Scientist: The surface to be covered is a patch of helices and an adjoining loop on a flowering-plant protein, the Maintenance of Photosystem II under High light 2 C-terminal domain-containing protein.

The target sequence is: MGRRSGLASCVLAALAASFSPLAADRPARALVLEEDDDIELLERVKEDRKKRLEKQRIISASGAETGYLQDLIYKLSKVGQAIDKDNLPDASSVLGPSTDAQWVQNINAAFSKFSSSPEERSTVDSFNASLASLFTSVNKLDAGSSKSAFVSSATALEKWIALAGLSGQLKGF

The starting minibinder, 67 residues long, is: QEEEKEEKKEEAIELAERLKRRNEEVYEELKKKNDDDDDDDEEEEEEEMIASFISFARSIIRFARSQ

A model of the two together, with the target as the first chain:
Amino acid sequence: MGRRSGLASCVLAALAASFSPLAADRPARALVLEEDDDIELLERVKEDRKKRLEKQRIISASGAETGYLQDLIYKLSKVGQAIDKDNLPDASSVLGPSTDAQWVQNINAAFSKFSSSPEERSTVDSFNASLASLFTSVNKLDAGSSKSAFVSSATALEKWIALAGLSGQLKGF
Amino acid sequence: QEEEKEEKKEEAIELAERLKRRNEEVYEELKKKNDDDDDDDEEEEEEEMIASFISFARSIIRFARSQ
Repeated sequence: MGRRSGLASCVLAALAASFSPLAADRPARALVLEEDDDIELLERVKEDRKKRLEKQRIISASGAETGYLQDLIYKLSKVGQAIDKDNLPDASSVLGPSTDAQWVQNINAAFSKFSSSPEERSTVDSFNASLASLFTSVNKLDAGSSKSAFVSSATALEKWIALAGLSGQLKGF
Repeated sequence: QEEEKEEKKEEAIELAERLKRRNEEVYEELKKKNDDDDDDDEEEEEEEMIASFISFARSIIRFARSQ
């Protein structure tokens, strides 16, 4: 398997293009960059480890927020069962009349606390949009739209749980 | 559009199969523990929760296939 030589060649072109005075040191810079790349790789590995440990500490210290997420999963389970039985009034009873409900505010507090990247926050936005569609569809007794919104909500939630590092921390996920 | 719709359907089915398998494994472990333990409310509540999650996964599969 090739070394990172091709990358270094492309990197040299990109790096050199930005600074004319530094371009005069390309041969020495290439050698220094190789040593700096090894040091930077080691530092990146250490930093990634620190981030994982800190996030796990936050999750461990956040029982209330984890509980909010567990309640969400339970509520979606009940909603899915109700939709499956074609009992949309029962699904509506589980959700309530609107996304202003306390449990929705609670899960968004948990999402905010556990999201650490733009991708996680984007996934939360997708979930909340799908959840709003689920409220609307269920309260309108629209079975087709309810099924679609339910699947979208569950898919976005599973994606977010995996991204946030909560896989195996929440029962059912 | 048809390819994207089919990919979302397949993604939802894969999600649900993964969730179902995970929860079935936990449920079987709970039943194994019940062979030699006392009867209490905490254990019954956990079994009900896991059964709910299995039903949740089945609902996703059913919905994805009906799309």

Colleague: All structures and outcomes here come from computation, not experiment. The starting binder has no reliably predicted position on the target.

Scientist: Does L19M/M49L weaken the binder's hold?

Colleague: No, the predicted hold is about the same. The swaps exchange similar hydrophobic side chains in the binder's first and second helices, respectively. Neither version docks convincingly, and the start remains the current lead.

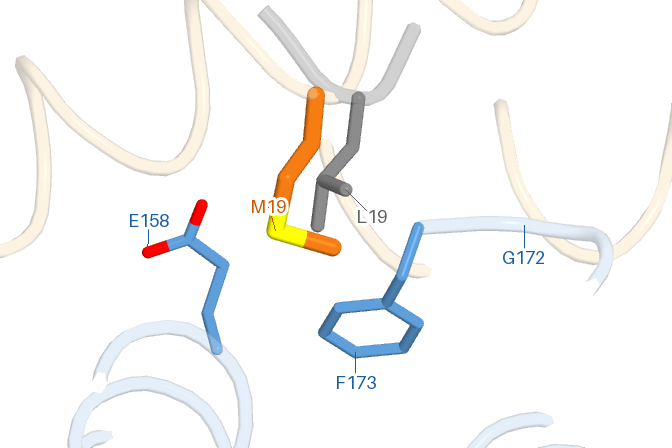
L19M near target Glu158, Gly172 and Phe173, with the old side chain gray, the new one orange and target residues blue. Throughout, dashed lines are the polar contacts of just the one model drawn; the discussion ignores those that don't recur across predictions.

Scientist: Is F56M/A64Q worth making?

Colleague: Probably not; binding is predicted to fall. The second helix loses an aromatic ring and gains a polar side chain, but without a trustworthy pose, contacts cannot explain the decline.

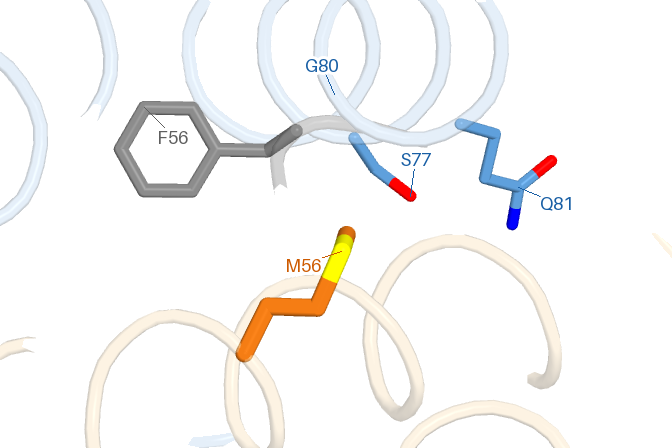
F56M near target Ser77, Gly80 and Gln81, with the old binder laid onto the new pose.

Scientist: Is L19F/M49Q/I60F expected to increase affinity?

Colleague: No, a decrease is expected. Each helix gains a bulky ring, and binder position 49 turns polar. The placement stays uncertain, and so does the cause.

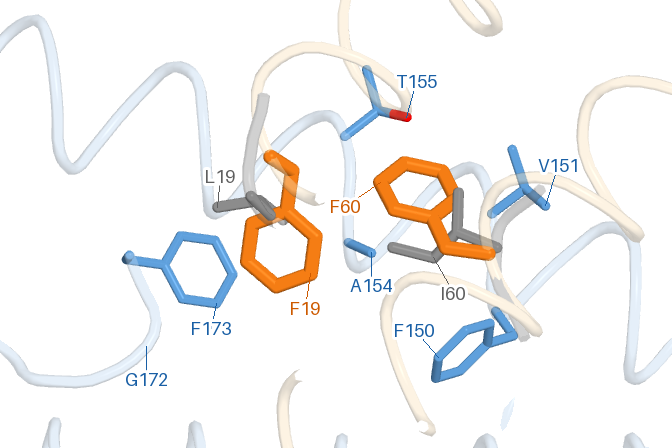
I60F and L19F near target Phe150, Val151, Ala154 and Phe173.

Scientist: If I drop L19N/E46Q/F63E, do I miss a better binder?

Colleague: No, predicted binding declines. Making binder Leu19 and Phe63 polar may remove useful hydrophobic surface, though there are no dependable contacts to check.

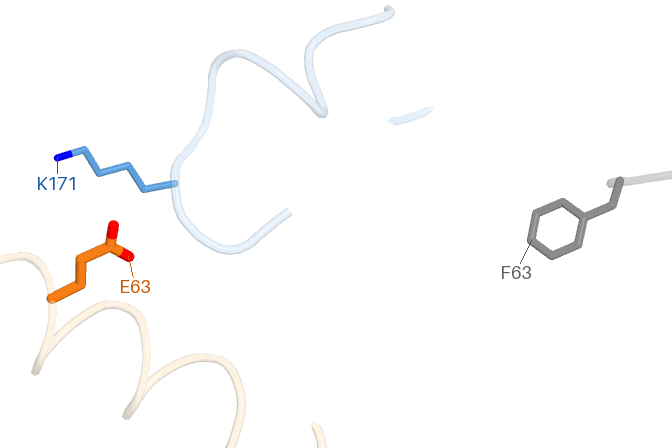
F63E near target Lys171, with the old binder laid onto the new pose.

Scientist: Does R62E/F63M loosen the hold?

Colleague: No, little change is predicted. Reversing a charge and removing a ring late in the second helix leaves the docking unresolved. The start is still the current lead.

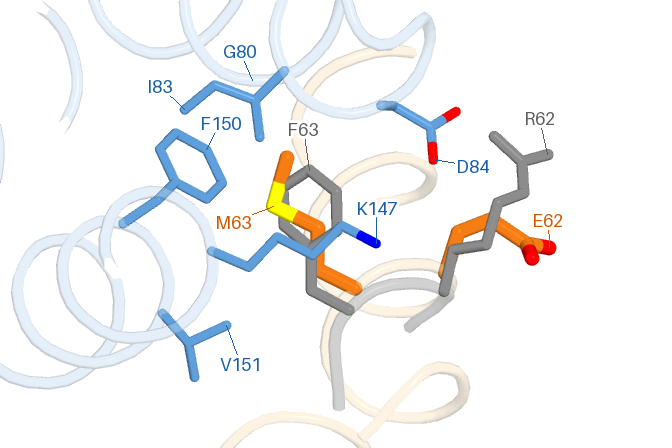
F63M and R62E near target Ile83, Asp84, Lys147 and Phe150.

Scientist: I'm thinking about S59I. Worth it?

Colleague: Probably, yes; a large gain in binding is predicted. The binder now takes a well-defined position, with Ile59 of its second helix against target Gly80, Gln81 and Asp84. Glycine has no side chain, so it plausibly leaves a hollow that isoleucine fills better than small, polar serine. This candidate becomes the current lead.

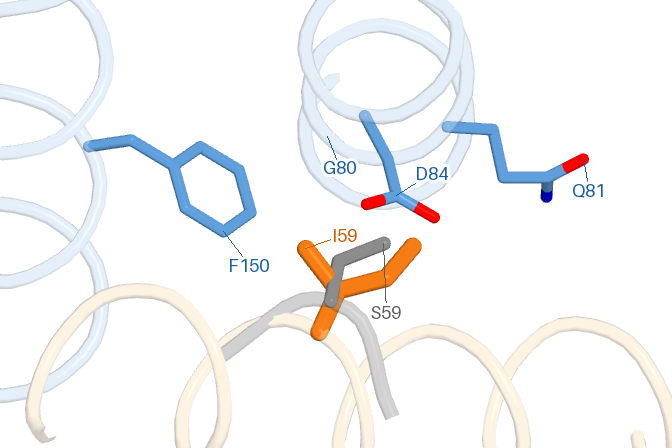
S59I near target Gly80, Gln81, Asp84 and Phe150.

Scientist: Should L19F/F63H raise affinity?

Colleague: No, a large decrease is expected. In the current lead, binder Leu19 rests on target Glu158 and Phe173, while binder Phe63 nestles among target Ile83, Asp84, Lys147, Phe150 and Val151. The candidate loses its defined pose. Histidine may be too polar for that site, or the new phenylalanine too bulky for its own.

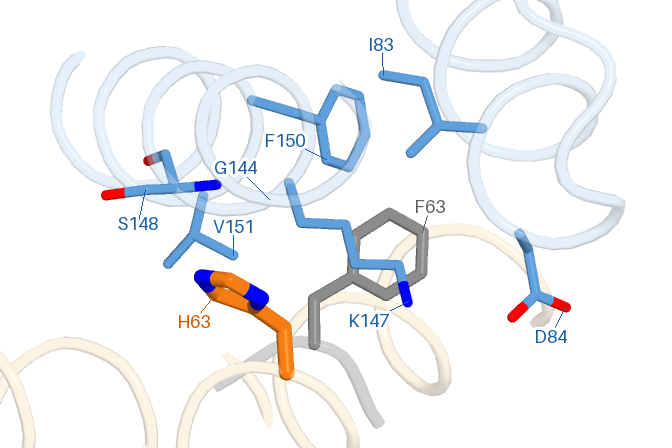
F63H near target Ile83, Asp84, Lys147, Phe150 and Val151.

Scientist: Would skipping L19M/E46A/I59K mean missing an improvement?

Colleague: No, predicted binding drops sharply, and the docking becomes uncertain. Binder Glu46 only grazes target Lys171, and methionine keeps position 19 hydrophobic. That makes the charged lysine replacing Ile59 beside target Gly80 my main suspect, though it is not tested alone.

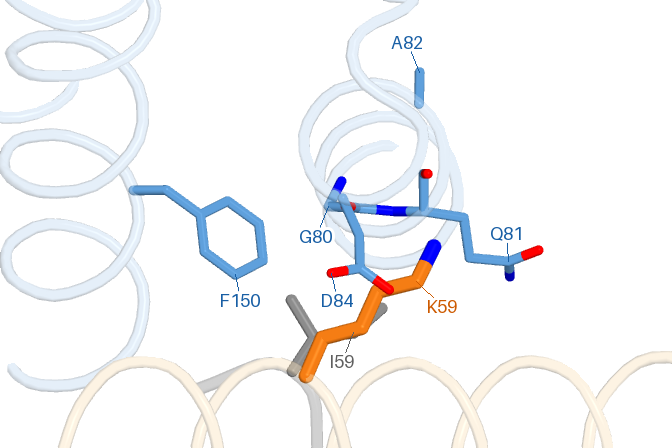
I59K near target Gly80, Gln81 and Asp84, with the candidate laid onto the earlier pose.

Scientist: Does F53R/F56N reduce the hold?

Colleague: Yes, the modelled hold is greatly reduced. Binder Phe53 lies against target Ile73, Tyr74, Lys171 and Gly172, and binder Phe56 against target Leu76, Ser77, Phe150 and Phe173. Arginine and asparagine probably cover these largely nonpolar surfaces poorly, and no reliable pose remains.

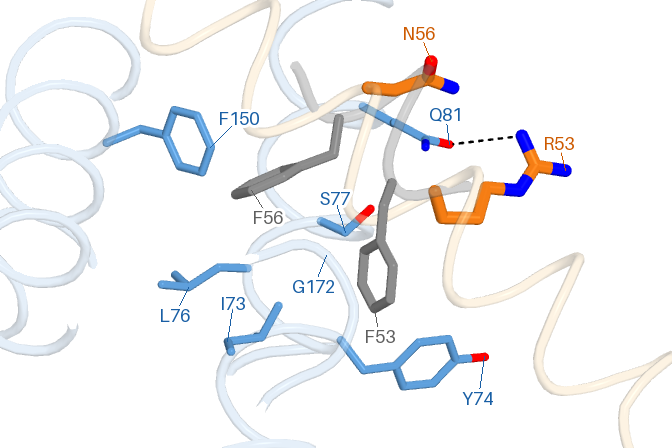
F53R and F56N near target Ile73, Tyr74, Leu76 and Phe150.

Scientist: Is L15H/F63E worth a try?

Colleague: Probably not; binding is predicted to fall steeply, with no clear placement. Binder Leu15, in the first helix, otherwise meets target Thr155 and Glu158. Glutamate at binder position 63 would put a charge among hydrophobic residues and near target Asp84, which is likely costly, but either swap could contribute.

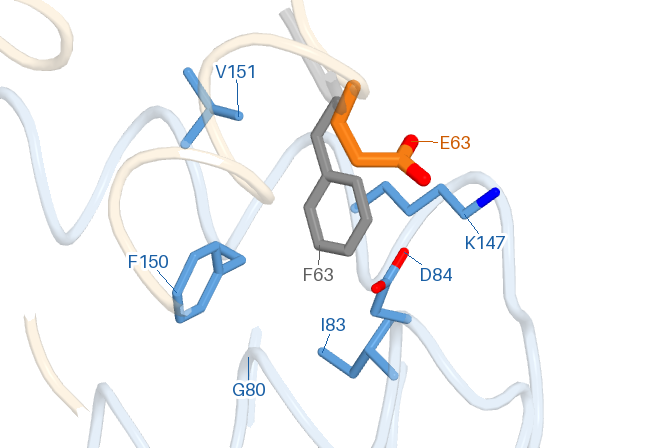
F63E near target Ile83, Asp84 and Phe150, with the candidate laid onto the earlier pose.

Scientist: Do you expect higher affinity from F56I/F63M?

Colleague: No, much lower affinity is expected, and the pose is no longer dependable. Both binder rings that touch target Phe150 give way to other hydrophobic side chains, which suggests that shape matters as well as oiliness.

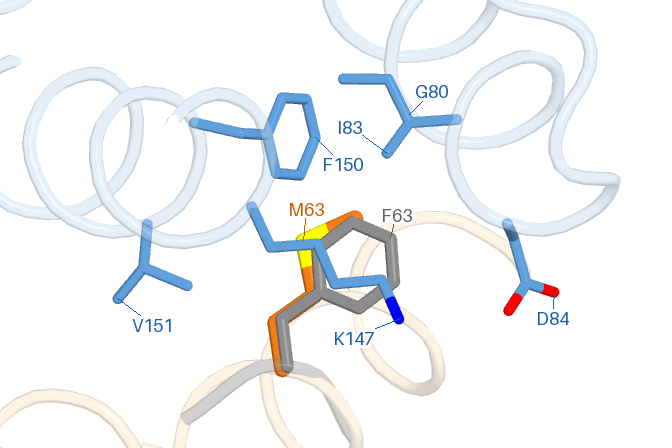
F63M near target Ile83, Lys147 and Phe150, with the candidate laid onto the earlier pose.

Scientist: I'm tempted to drop F56L. Would I lose a better binder?

Colleague: No, it is predicted to bind about the same. Leucine keeps target Phe150 and Phe173 but gives up Leu76 and Ser77. Elsewhere, binder Arg22 gains a hydrogen bond to the backbone of target Ser167, and binder Leu15 reaches target Ala154, while binder Leu19 and Ile60 lose target Glu158 and Ala154, respectively. These shifts may cancel out. The current lead keeps Phe56.

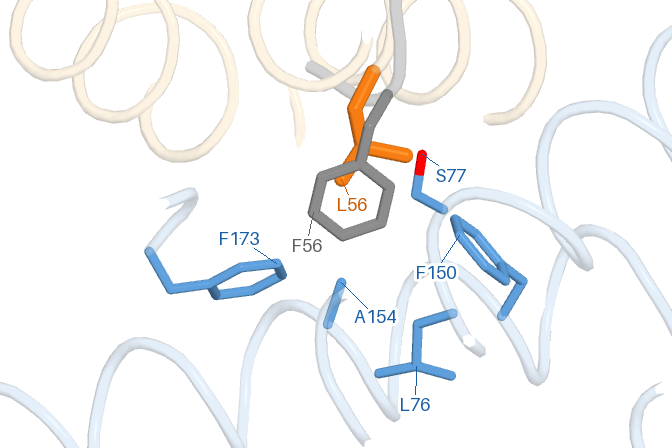
F56L near target Leu76, Ser77, Phe150 and Phe173.

Scientist: Does S52K/R62H weaken the hold?

Colleague: Yes, the predicted hold is far weaker. Binder position 52 only brushes target Ser77 either way. Binder Arg62, however, forms a salt bridge with target Asp84, which the shorter, mostly neutral histidine hardly reaches. That loss is a likely cause, though binder Met49 also leaves target Lys171.

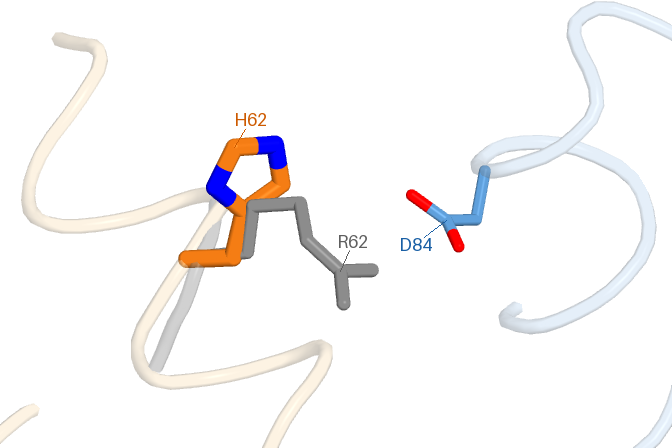
R62H near target Asp84.

Scientist: I'm considering F63N/A64W. Worth it?

Colleague: Probably not; a large loss of binding is predicted, and the candidate has no convincing placement. Small, polar asparagine probably cannot replace the ring of binder Phe63 against target Ile83, Phe150 and Val151. Binder Ala64 already touches target Val151, so tryptophan may find too little room there. The two effects cannot be separated.

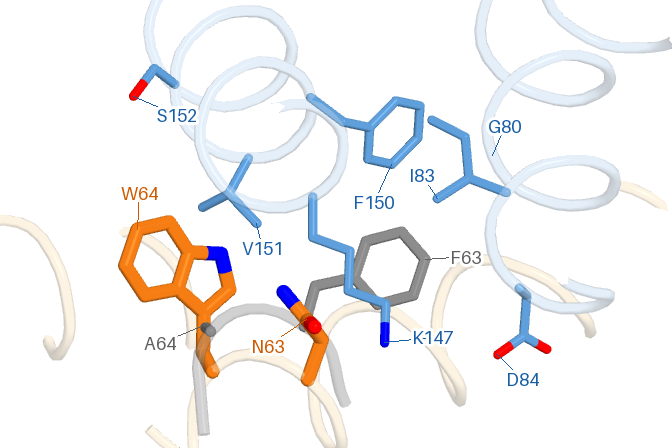
F63N and A64W near target Ile83, Phe150 and Val151, with the candidate laid onto the earlier pose.

Scientist: Is R62K/S66E expected to increase affinity?

Colleague: Yes, an increase is expected. Binder Lys62 preserves the salt bridge to target Asp84, and binder Glu66 forms one with target Lys147, which serine only skims. Binder Ile60 also gains contact with target Phe150. The added charge pairing plausibly helps, and both swaps join S59I in the current lead.

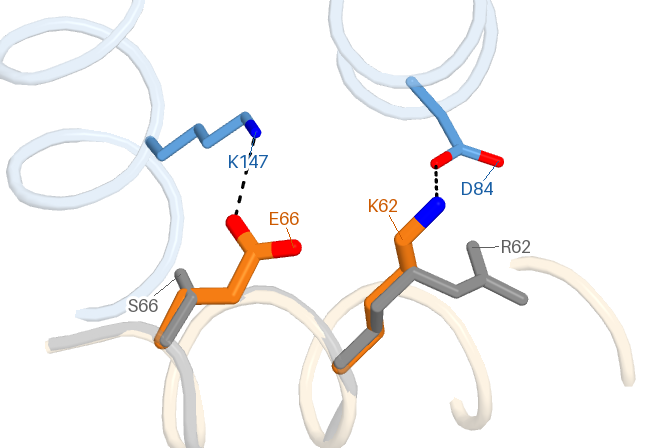
R62K and S66E near target Asp84 and Lys147.

Scientist: If I leave out F63V/E66Q, am I missing a better binder?

Colleague: No, predicted binding declines sharply, and the pose becomes unreliable. Valine is probably too small to span target Ile83, Asp84, Lys147 and Phe150 as binder Phe63 does. Neutral glutamine also cannot keep the salt bridge from binder Glu66 to target Lys147. Either loss could matter.

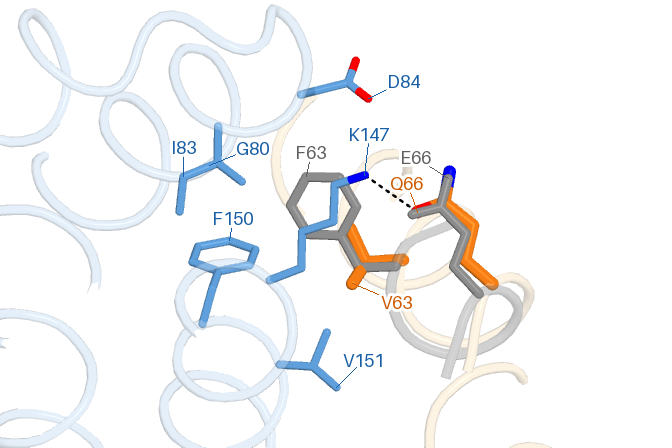
F63V and E66Q near target Ile83, Asp84, Lys147 and Phe150.

Scientist: Does S52L/F53Y reduce the hold?

Colleague: No, the predicted hold becomes firmer. Where binder Ser52 makes only glancing contact, leucine settles against target Tyr74, Ser77, Lys78 and Gln81. Binder Tyr53 keeps a ring on target Ile73, Lys171 and Gly172, though it leaves Tyr74. Binder Phe56 also reaches target Ala154, while binder Met49 loses target Lys171. Fuller coverage of the target helix may explain the gain, but neither swap is tested alone. Both enter the current lead.

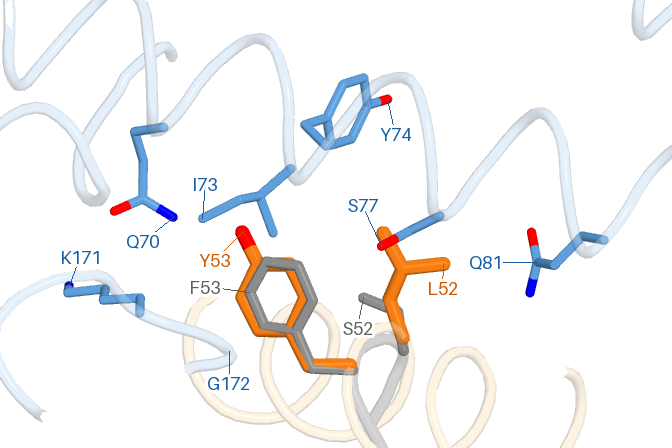
F53Y and S52L near target Gln70, Ile73, Tyr74, Ser77 and Gln81, with the old binder laid onto the new pose.

Scientist: What about E11Y/L15R/F56L? Worth it?

Colleague: Probably, yes; a gain in binding is predicted. Binder Glu11 gives up a salt bridge with target Lys159, and the new tyrosine rests on target Thr155, as binder Ala12 now does. Binder Leu15 touches target Glu158 and Lys159, whereas arginine lies along Glu158 and pairs with its charge. Binder Leu56 retains target Ser77, Phe150 and Phe173 but loses Leu76 and Ala154, and binder Ile60 leaves target Phe150. Since F56L alone changes little in an earlier lead, the first-helix swaps probably supply the gain. All three are carried forward.

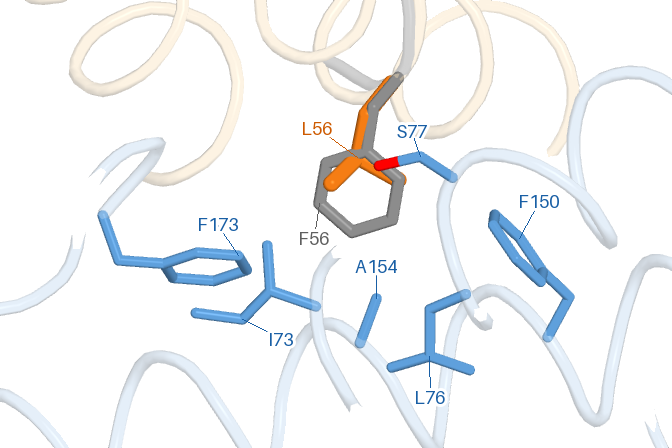
F56L near target Leu76, Ser77, Phe150, Ala154 and Phe173.

Scientist: Which design comes out best overall?

Colleague: That last candidate, which carries E11Y/L15R/S52L/F53Y/F56L/S59I/R62K/S66E. It is predicted to bind far better than the start, with a well-defined interface.

Its sequence is: QEEEKEEKKEYAIERAERLKRRNEEVYEELKKKNDDDDDDDEEEEEEEMIALYISLARIIIKFAREQ

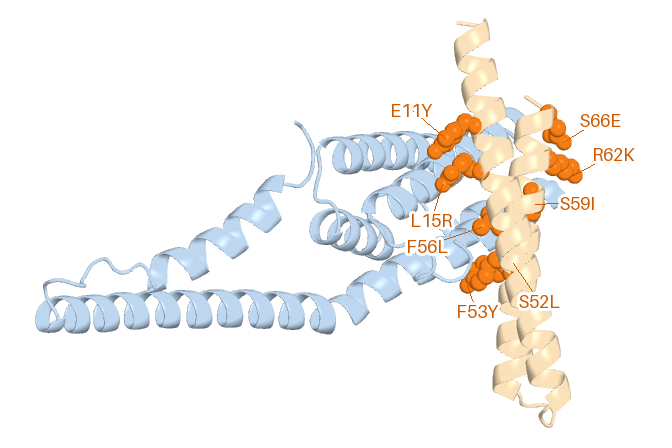
The whole final complex, with the target pale blue, the binder pale orange and side chains that differ from the start as orange spheres.

Scientist: So what does this target want from a binder?

Colleague: The predictions favor a hydrophobic stripe along the binder's second helix. The clearest case is Ile59 over target Gly80, the only swap that brings a gain on its own. Around it, they favor leucine at binder position 52, an aromatic ring at 53, phenylalanine or leucine at 56, and phenylalanine at 63 against target Ile83 and Phe150.

Complementary charges border that stripe: binder Lys62 with target Asp84, binder Glu66 with target Lys147, and binder Arg15 with target Glu158. In the final model, binder Tyr53 also hydrogen-bonds to target Gln70, binder Leu19 rests on target Phe173, and binder Arg22 and Asn23 hydrogen-bond to the backbone of the target's closing loop.

The predictions argue against charged or small polar side chains at binder positions 53, 56, 59 and 63, against replacing Phe63 even with methionine or valine, and against losing the positive charge at 62. Most of those warnings come from combined swaps, so the blame on any one position is an inference.